# Side-chain swaps in a minibinder against an E2 ubiquitin-conjugating enzyme

The surface that the binder covered on this plant E2 ubiquitin-conjugating enzyme had three parts: a helix bearing hydrophobic side chains and lysines, a stretch of β-sheet, and an acidic loop. The binder, 84 residues long, lay across them with two helices.

Target sequence: MATPARKRLMWDFKRLQKDPPLGISGAPQDNNIMHWNALIFGPDDSPWDGGTFKLTLQFTEDYPNKPPVVRFVSRMFHPNIYADGSICLDILQNQWSPIYDVSAILTSIQSLLCDPNPNSPANSEAARLFSENKREYNRKVMEIVEQSYA

Starting binder sequence: DSHLPKEAWDVSVKYAYIFYNLRQDAKAKRRVAAARGDRGAMRAVDRELARLSRKAREAIDREADIVLALFDRQWAREEREERQ

This is the structural model for those sequences.
């Protein structure tokens, strides 16, 4: 039986495919509409440009009342991304709203790449370099971009 | 036909890279035309990108409709079986 969460995710998939944001892709995997893969391309005019970053989204039957768990599979170096790929982002936590769909989630994460929140560091070295040595920060980001190709 | 979620991701990744590569190719060609001051070539690049993007969009729309229809059929079968 198609549950409310599954019906919403079908709608999210349809919207994402018909009007994809630039550099954003996502789809369910392995006959399981509750578990998705996604791809985020690094934004133009940023040190992330050229990067291809893979994520997973794990939904529950409480979606859209509760957010999915979202993780980067690709190795990342970013103030708000933990070493295990989990993401410190307010809309995935205490600022979640049922109005956000998969497209909005992925777009927000792409925007986070270029607009870190230094007040909620998940990676202290990245946060420090972002605020104190932008040249070295960008150099490490470009190394991450090169690794994303593999 | 195979089950959708596996094919859905493969299709989605395919078109993500198609769009990305189309944009990157257009940027490179546009940069060359701009360096020559060739505004006609710049416009031609923009028109071709728009054309190829529309063609790719139409393919994605067809694939997305197929994916959604298969999920609908799968869930209709499951609903029938649950009532029995």
């Amino acid at each position: 039986m198609a549950t409310p969460a599954r019906k919403r995710l079908m709608w999210d998939f349809k919207r994402l495919q018909k009007d994809p944001p630039l550099g954003i892709s996502g789809a369910p995997q392995d006959n399981n509409i509750m578990h998705w893969n996604a791809l985020i391309f690094g934004p133009d005019d940023s040190p992330w440009d050229g990067g291809t970053f893979k994520l997973t989204l794990q939904f529950t039957e409480d979606y859209p009342n509760k957010p999915p768990v979202v993780r980067f599979v690709s190795r990342m170096f970013h103030p708000n991304i933990y070493a295990d790929g989990s993401i410190c982002l307010d809309i995935l936590q205490n600022q979640w709203s049922p109005i956000y769909d998969v497209s909005a989630i992925l777009t927000s994460i792409q925007s986070l790449l270029c607009d870190p929140n230094p007040n909620s560091p998940a990676n202290s070295e990245a946060a420090r370099l972002f605020s104190e040595n932008k040249r070295e920060y960008n150099r490490k980001v470009m190394e991450i971009v090169e690794q994303s190709y593999a | 036909d195979s089950h959708l979620p596996k094919e859905a991701w493969d299709v989605s990744v395919k078109y993500a890279y198609i769009f990305y590569n189309l944009r990157q190719d257009a940027k490179a060609k546009r940069r060359v035309a701009a360096a020559r001051g060739d505004r006609g070539a710049m416009r031609a690049v923009d028109r071709e990108l728009a054309r190829l993007s529309r063609k790719a969009r139409e393919a994605i729309d067809r694939e997305a409709d197929i994916v959604l229809a298969l999920f609908d059929r799968q869930w209709a079968r499951e609903e029938r079986e649950e009532r029995q």

Every structure and effect on binding described here came from computation, not experiment. Each mutant was built on and compared with the parent, meaning the best design up to that point. Swaps were always in the binder, and target residues are identified as such.

## Tyr20 to Asn and Leu68 to Lys

This mutant showed reduced predicted binding. In the parent, Tyr20 on the first helix rested on target Phe41, and Leu68 on the second lay against target Phe13 and Lys14. The mutant could not be placed reliably on the target. Both swaps plausibly removed hydrophobic packing, but their effects could not be separated, and neither was kept.

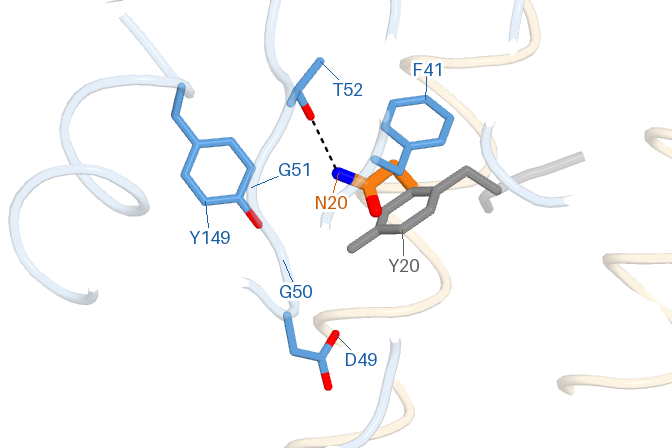
Binder Tyr20 to Asn, with the old side chain in gray, the new one in orange, and target residues including Phe41 and Asp49 in blue. Throughout, dashed lines are the polar contacts of just the one model drawn; a bond that most other predictions lack is treated as absent in the text.

## Tyr17 to Phe and Asp61 to Glu

Predicted affinity stayed about that of the parent, which was retained. Phe17 covered target Leu39, Phe41 and Thr52 just as tyrosine had, suggesting that the hydroxyl added little. Either acid at position 61 only grazed target Lys18. Elsewhere, Glu82 lost its hydrogen bond to the backbone of target Met1.

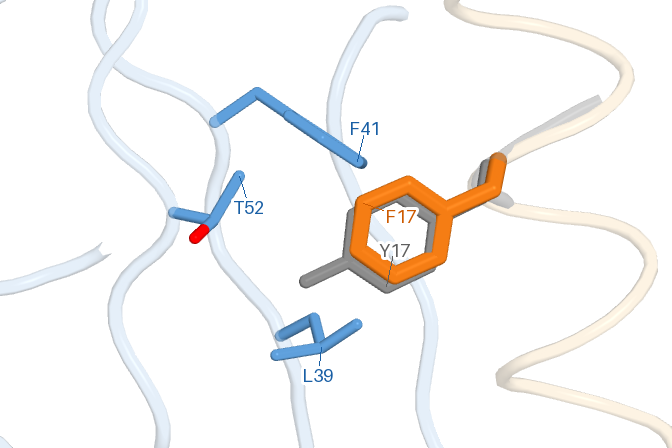
Tyr17 to Phe, beside target Leu39, Phe41 and Thr52.

## Glu78 to Asp

With Asp78, the binder was predicted to rank alongside the parent. Neither acid held a lasting contact with the target, so shortening the side chain presumably had little to disturb. Glu78 stayed.

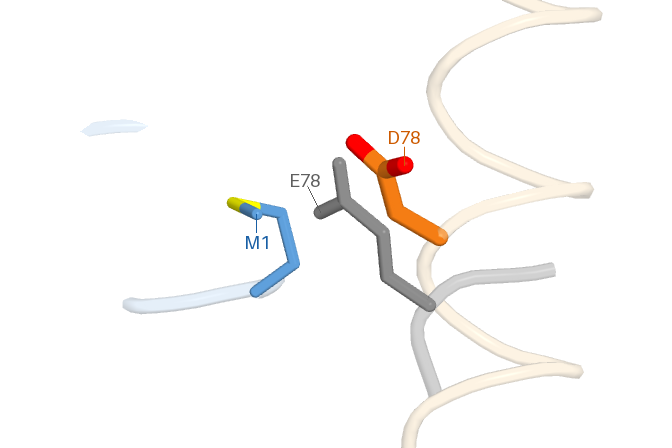
Glu78 to Asp, shown with target Met1.

## Trp75 to Val

Modelled binding stayed level with valine at position 75. Tryptophan had lain against target Ala2, Arg6 and Met10, whereas valine scarcely reached the alanine. The large ring apparently contributed less than its contacts suggested. The parent was unchanged.

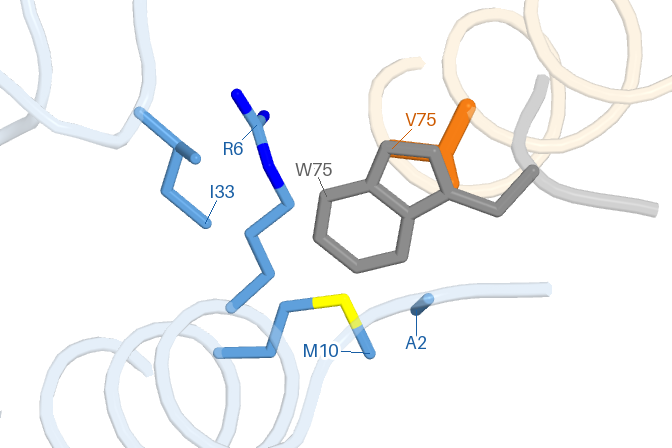
Trp75 to Val, near target Ala2, Arg6 and Met10.

## Leu68 to Glu

Applied to the parent, this swap was predicted to disfavor binding and was dropped. Leucine had covered target Phe13 and Lys14, while the mutant gave no dependable model of the complex. Although glutamate can pair with lysine, both charges tried here appeared in poorer mutants, suggesting a need for a nonpolar side chain.

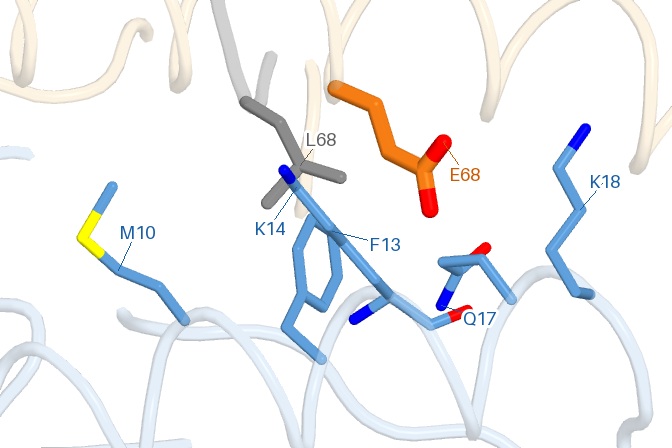
Leu68 to Glu, with target Phe13, Lys14, Gln17 and Lys18.

## Leu4 to Gly, Tyr20 to Phe, Lys27 to Met and Asp61 to Asn

Together, these swaps impaired computed binding and were discarded. Lys27 had formed salt bridges with target Asp44 and Asp49, and Tyr20 had met target Phe41. Leu4 and Asp61 had only brushed target Asn31 and Lys18, respectively. Losing a positive charge beside the acidic loop was a plausible cause, but the mutant's placement was too uncertain to check.

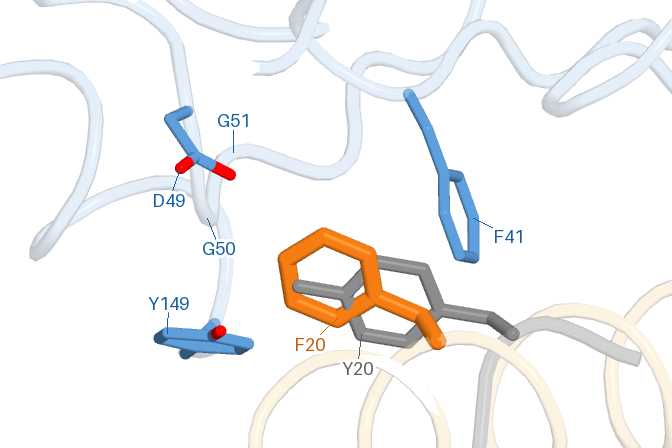
Tyr20 to Phe, near target Phe41, Asp49 and Gly50.

## Trp75 to Met

The Met75 mutant showed essentially unchanged predicted binding and was not adopted. Methionine still reached target Ala2 and Arg6 but not Met10, and Trp9 lost contact with target Gly26. As with valine, position 75 appeared tolerant.

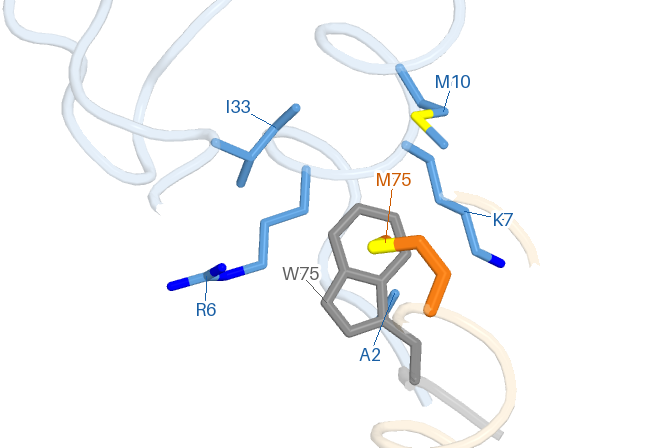
Trp75 to Met, with target Ala2, Arg6 and Met10.

## Tyr20 to Phe and Glu82 to Trp

Computed affinity held near the parent's, so the parent stayed. Phe20 kept the contact with target Phe41 and added Gly50. Trp82 gave up the hydrogen bond to the target's Met1 backbone while resting on its Met1 and Ala2, and Leu68 reached target Lys18. This made Phe20 a less likely culprit in the earlier four-swap mutant.

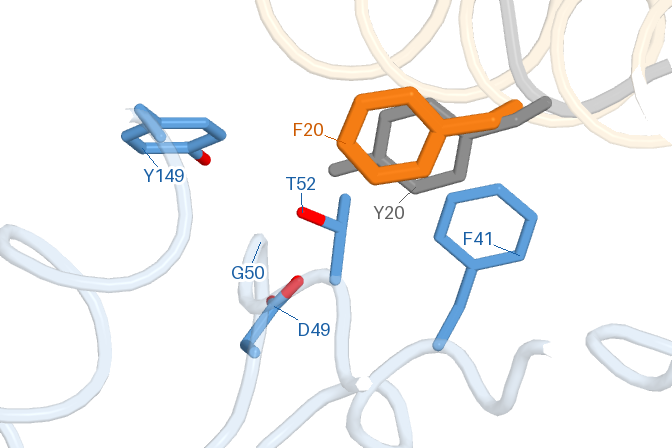
Tyr20 to Phe, beside target Phe41, Gly50 and Thr52.

## Trp9 to Phe and Ala16 to Asn

With this pair, the binder was predicted to rank far above the parent, and both swaps were carried forward. Ala16 had touched only target Phe41. Asparagine kept that contact and hydrogen-bonded to target Ser25 and the backbone of target Gly23 and Ile24. Its short amide can both donate and accept hydrogen bonds, which suits exposed backbone along a strand.

Phe9 retained tryptophan's contacts with target Gly26, Ala27, Asn37 and Ala38 and added Ser25. His3 and Lys6 gained hydrogen bonds to target Asp30, although Tyr17, Tyr20 and Lys27 each lost a contact. The new polar network, a better-fitting ring, or both could have explained the gain.

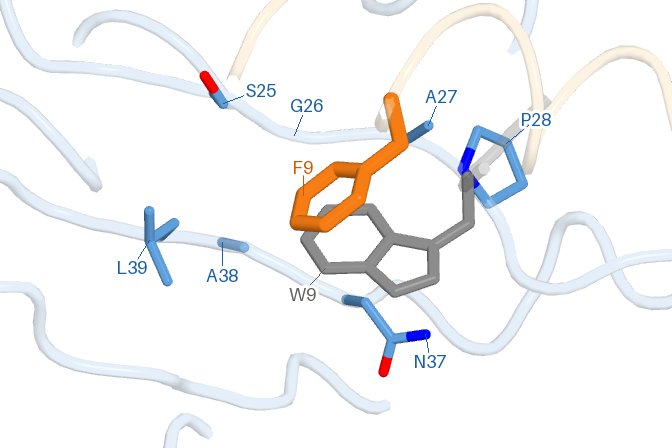
Trp9 to Phe, against target Ser25, Gly26, Ala27, Asn37 and Ala38.

## Ser12 to Thr and Asn16 to Met

Predicted binding dropped with these swaps, and neither was kept. Thr12 preserved the hydrogen bond to target Ser25 and also touched target Gln17. Met16 spread over target Gly23, Ile24, Ser25, Leu39 and Phe41 but made none of asparagine's hydrogen bonds. Broader packing seemed a poor substitute for them, though threonine may have shared the blame.

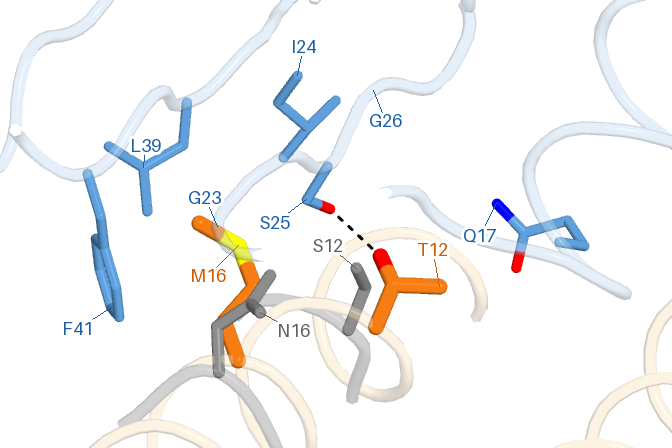
Asn16 to Met and Ser12 to Thr, with target Gln17, Gly23, Ile24, Ser25 and Phe41.

## Phe9 to Leu and Phe71 to Arg

This pair strongly disfavored modelled binding and was rejected. Leu9 had no stable hold on the sheet where phenylalanine had sat. Arg71 kept the contact with target Phe13 but lost Met10. The whole binder shifted, giving up contacts with target Pro28 and Asp30 and gaining others at target Gln17, Pro20 and Asp49. A flat ring at position 9 may have anchored the first helix, and a charge at 71 may have suited its hydrophobic surroundings poorly.

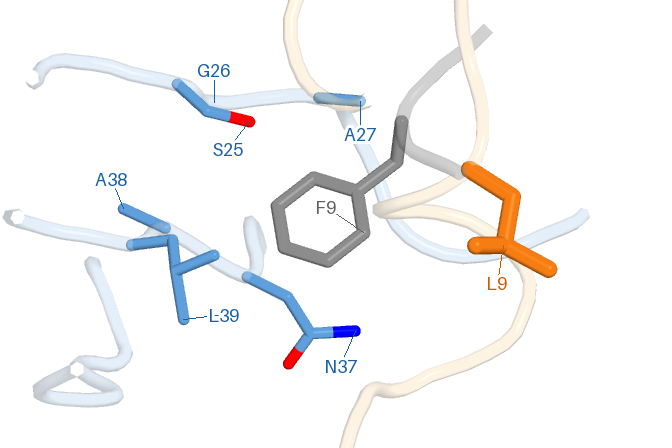
Phe9 to Leu, with target Ser25, Gly26, Ala27 and Asn37.

## Ser12 to Asp, Gln24 to Met, Lys27 to Gly and Glu79 to Asp

Swapped into the parent, these residues severely impaired predicted binding and were dropped. Ser12 had hydrogen-bonded to target Ser25, and Glu79 to the backbone of target Ala2. Lys27 had paired with target Asp44 and Asp45, while Gln24 only skimmed that loop. No trustworthy bound arrangement emerged for the mutant. Possible causes included a charge pressed against the strand and a glycine that removed salt bridges and loosened the helix.

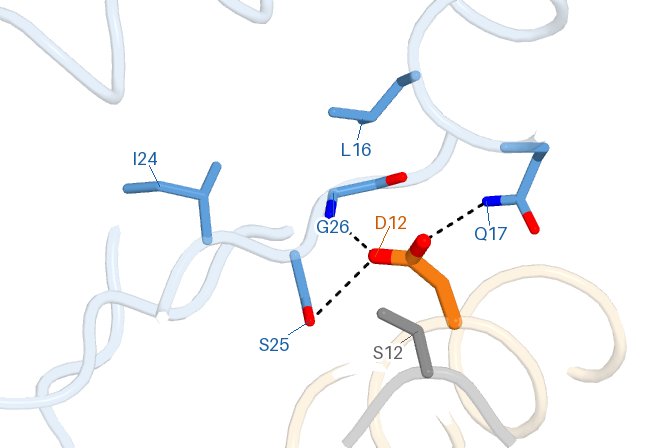
Ser12 to Asp, near target Gln17, Ile24 and Ser25.

## Ser12 to Gln, Asn16 to Phe, Asp65 to Asn and Asp72 to Tyr

This mutant showed greatly reduced computed binding, leaving the parent in place. Gln12 hydrogen-bonded to the backbone of target Gly26 instead of to Ser25. Phe16 lay on target Ile24, Ser25 and Phe41 without asparagine's hydrogen bonds. Asp65 and Asp72 had formed salt bridges with target Lys18 and Lys14, respectively, but Asn65 found no steady partner and Tyr72 leaned on target Met10. The polar losses on both helices probably outweighed the new packing.

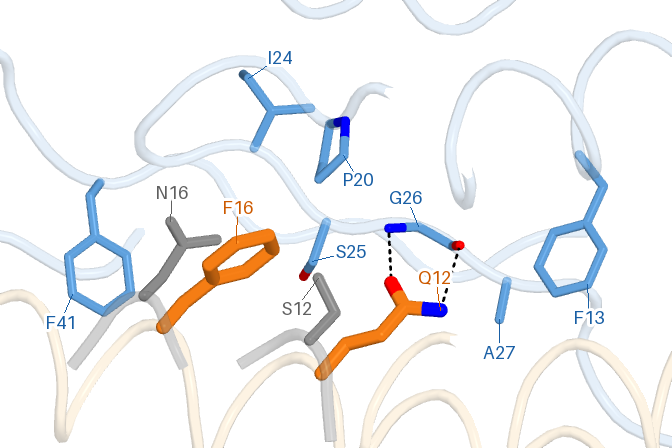
Asn16 to Phe and Ser12 to Gln, with target Ile24, Ser25, Gly26 and Phe41.

## Ile60 to Tyr

Predicted affinity improved, and this mutant became the parent. Isoleucine had hardly reached target Gln17. The longer tyrosine hydrogen-bonded to that residue's backbone and rested on target Pro20, probably putting an underused position to work. Lys27 also regained its salt bridge with target Asp49, while Phe9 and Ala64 lost some packing. As the only swap, Tyr60 could be credited with the gain.

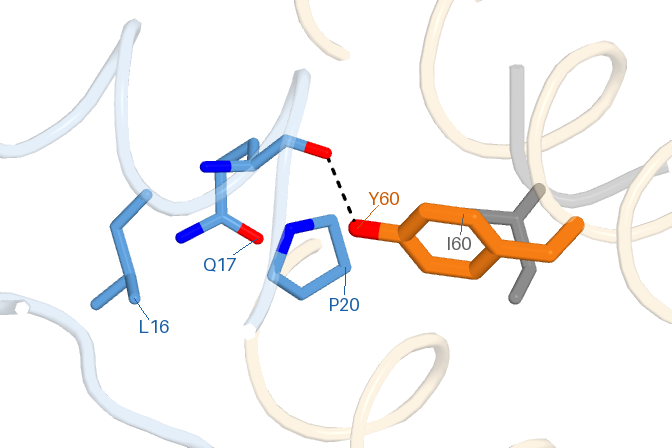
Ile60 to Tyr, beside target Leu16, Gln17 and Pro20.

## Pro5 to His, Asn16 to Ile, Gln24 to Tyr and Trp75 to Leu

With these swaps, the binder was expected to rank far below the parent, and none was kept. His5 added target Phe13 to proline's contact with target Pro28, Leu75 still met target Met10, and Tyr24 made no lasting contact. Ile16 sat against target Gly23, Ile24 and Phe41, but its side chain could not hydrogen-bond. Losing Asn16 was again a likely cause, though it was never tested alone.

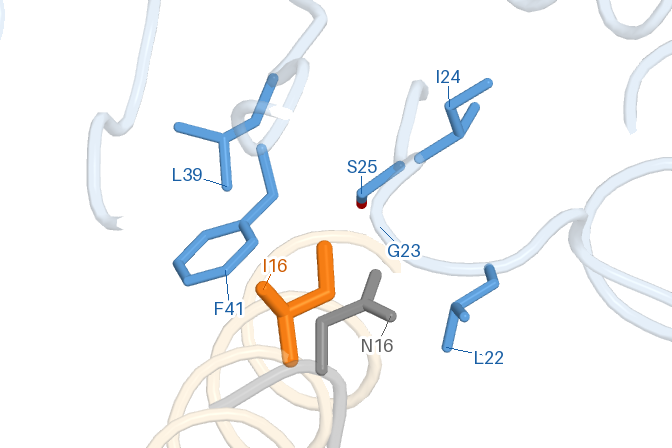
Asn16 to Ile, with target Gly23, Ile24, Ser25 and Phe41.

## Asp1 to Ser, Pro5 to Met, Ala64 to Ile and Phe71 to Ile

Modelled binding rose, and all four swaps passed into the new parent. Met5 extended beyond target Pro28 to reach Met10 and Phe13 on the target's helix. Ile64 settled against target Gln17, which alanine had only grazed. Ile71 preserved the contacts with target Met10 and Phe13, and position 1 remained unengaged. Val13 also gained a backbone hydrogen bond to target Ser25. Fuller packing at positions 5 and 64 was a reasonable explanation, but no swap was isolated.

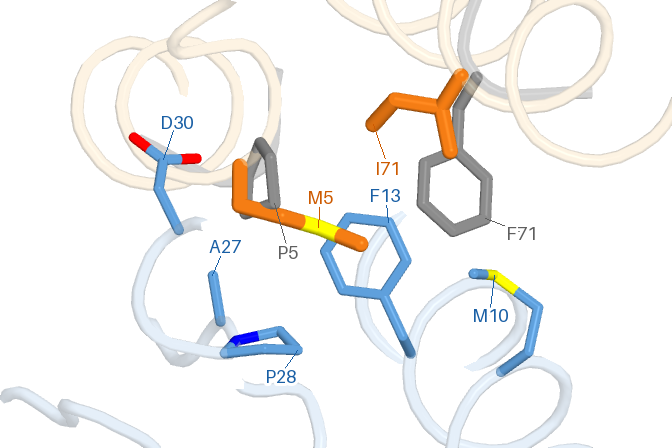
Pro5 to Met and Phe71 to Ile, around target Met10, Phe13 and Pro28.

## Met5 to His, Lys6 to Gln, Glu58 to Arg and Ile71 to Val

This set was roughly neutral for predicted binding and was not adopted. His5 and Val71 both lost target Met10 but kept Phe13, while positions 6 and 58 had little or no contact before or after. Trp75 gained packing against target Phe13 and Lys14, which may have compensated.

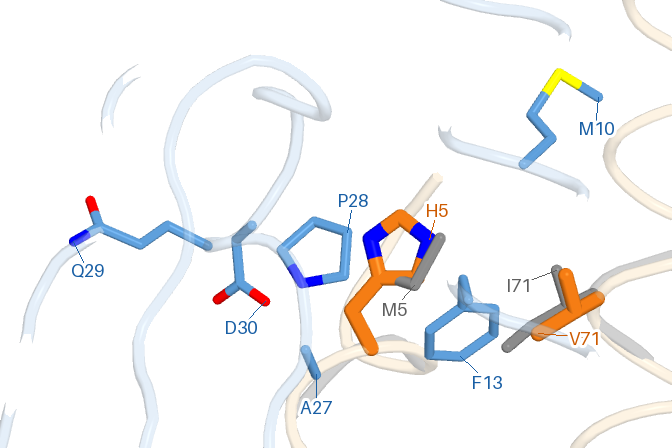
Met5 to His and Ile71 to Val, around target Met10, Phe13 and Pro28.

## Val13 to Thr, Tyr20 to Arg, Arg23 to Tyr and Ile64 to His

These swaps sharply impaired computed binding and were discarded. Arg23 had lain against target Leu22 and formed a salt bridge with target Asp44, whereas Tyr23 held on to neither. Ile71 also lost target Met10. Yet Thr13 added a hydrogen bond to target Ser25, His64 added one to target Gln17, and Arg20 paired with target Asp49 while still touching Phe41. Losing Arg23 may have mattered, but the contacts did not fully explain so large a fall.

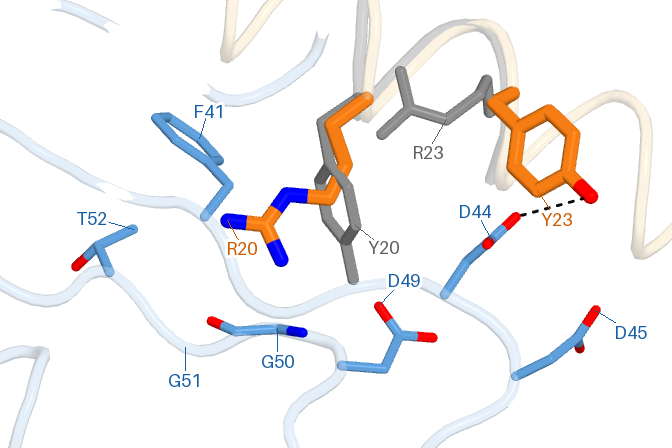
Tyr20 to Arg and Arg23 to Tyr, with target Phe41, Asp44, Asp45 and Asp49.

## The resulting design

The best design overall ranked far above the start in predicted binding. It carried Asp1 to Ser, Pro5 to Met, Trp9 to Phe, Ala16 to Asn, Ile60 to Tyr, Ala64 to Ile and Phe71 to Ile, and its interface was modelled with confidence.

Final binder sequence: SSHLMKEAFDVSVKYNYIFYNLRQDAKAKRRVAAARGDRGAMRAVDRELARLSRKAREAYDREIDIVLALIDRQWAREEREERQ

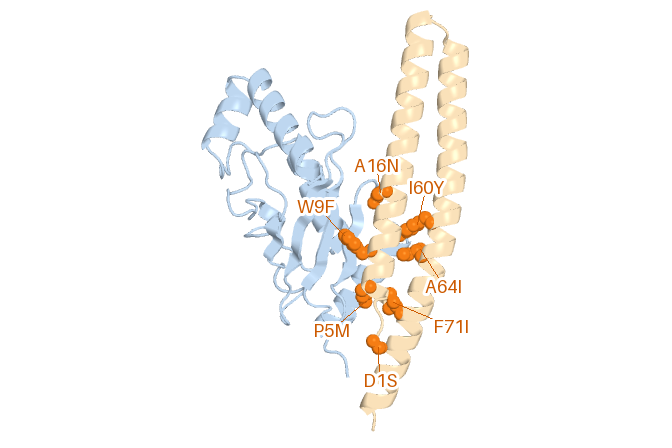
The whole final complex, with the target in pale blue, the binder in pale orange, and side chains that differ from the start as orange spheres.

## What this target wants from a binder

Along the target's sheet, the predictions favored Phe9 lying across the strands and Asn16 hydrogen-bonding to target Gly23, Ile24 and Ser25, with a small Ser12 nearby. Rings at positions 17 and 20 covered target Phe41, and either tyrosine or phenylalanine served. Arg23 and Lys27 supplied positive charge to the acidic loop.

Along the target's helix, the predictions favored Tyr60 reaching the backbone of target Gln17 and a nonpolar Leu68 on target Phe13, each supported by a single swap. Hydrophobic side chains at 5, 64 and 71 filled out this face, while Asp65 and Asp72 paired with the target's lysines. Positions 75 and 78 tolerated the changes tried alone.

The predictions argued against charge at 68. From combined swaps only, they also cautioned against hydrophobic replacements for Asn16, leucine at 9, larger or charged residues at 12, arginine at 71, and removing the positive charge at 23 or 27.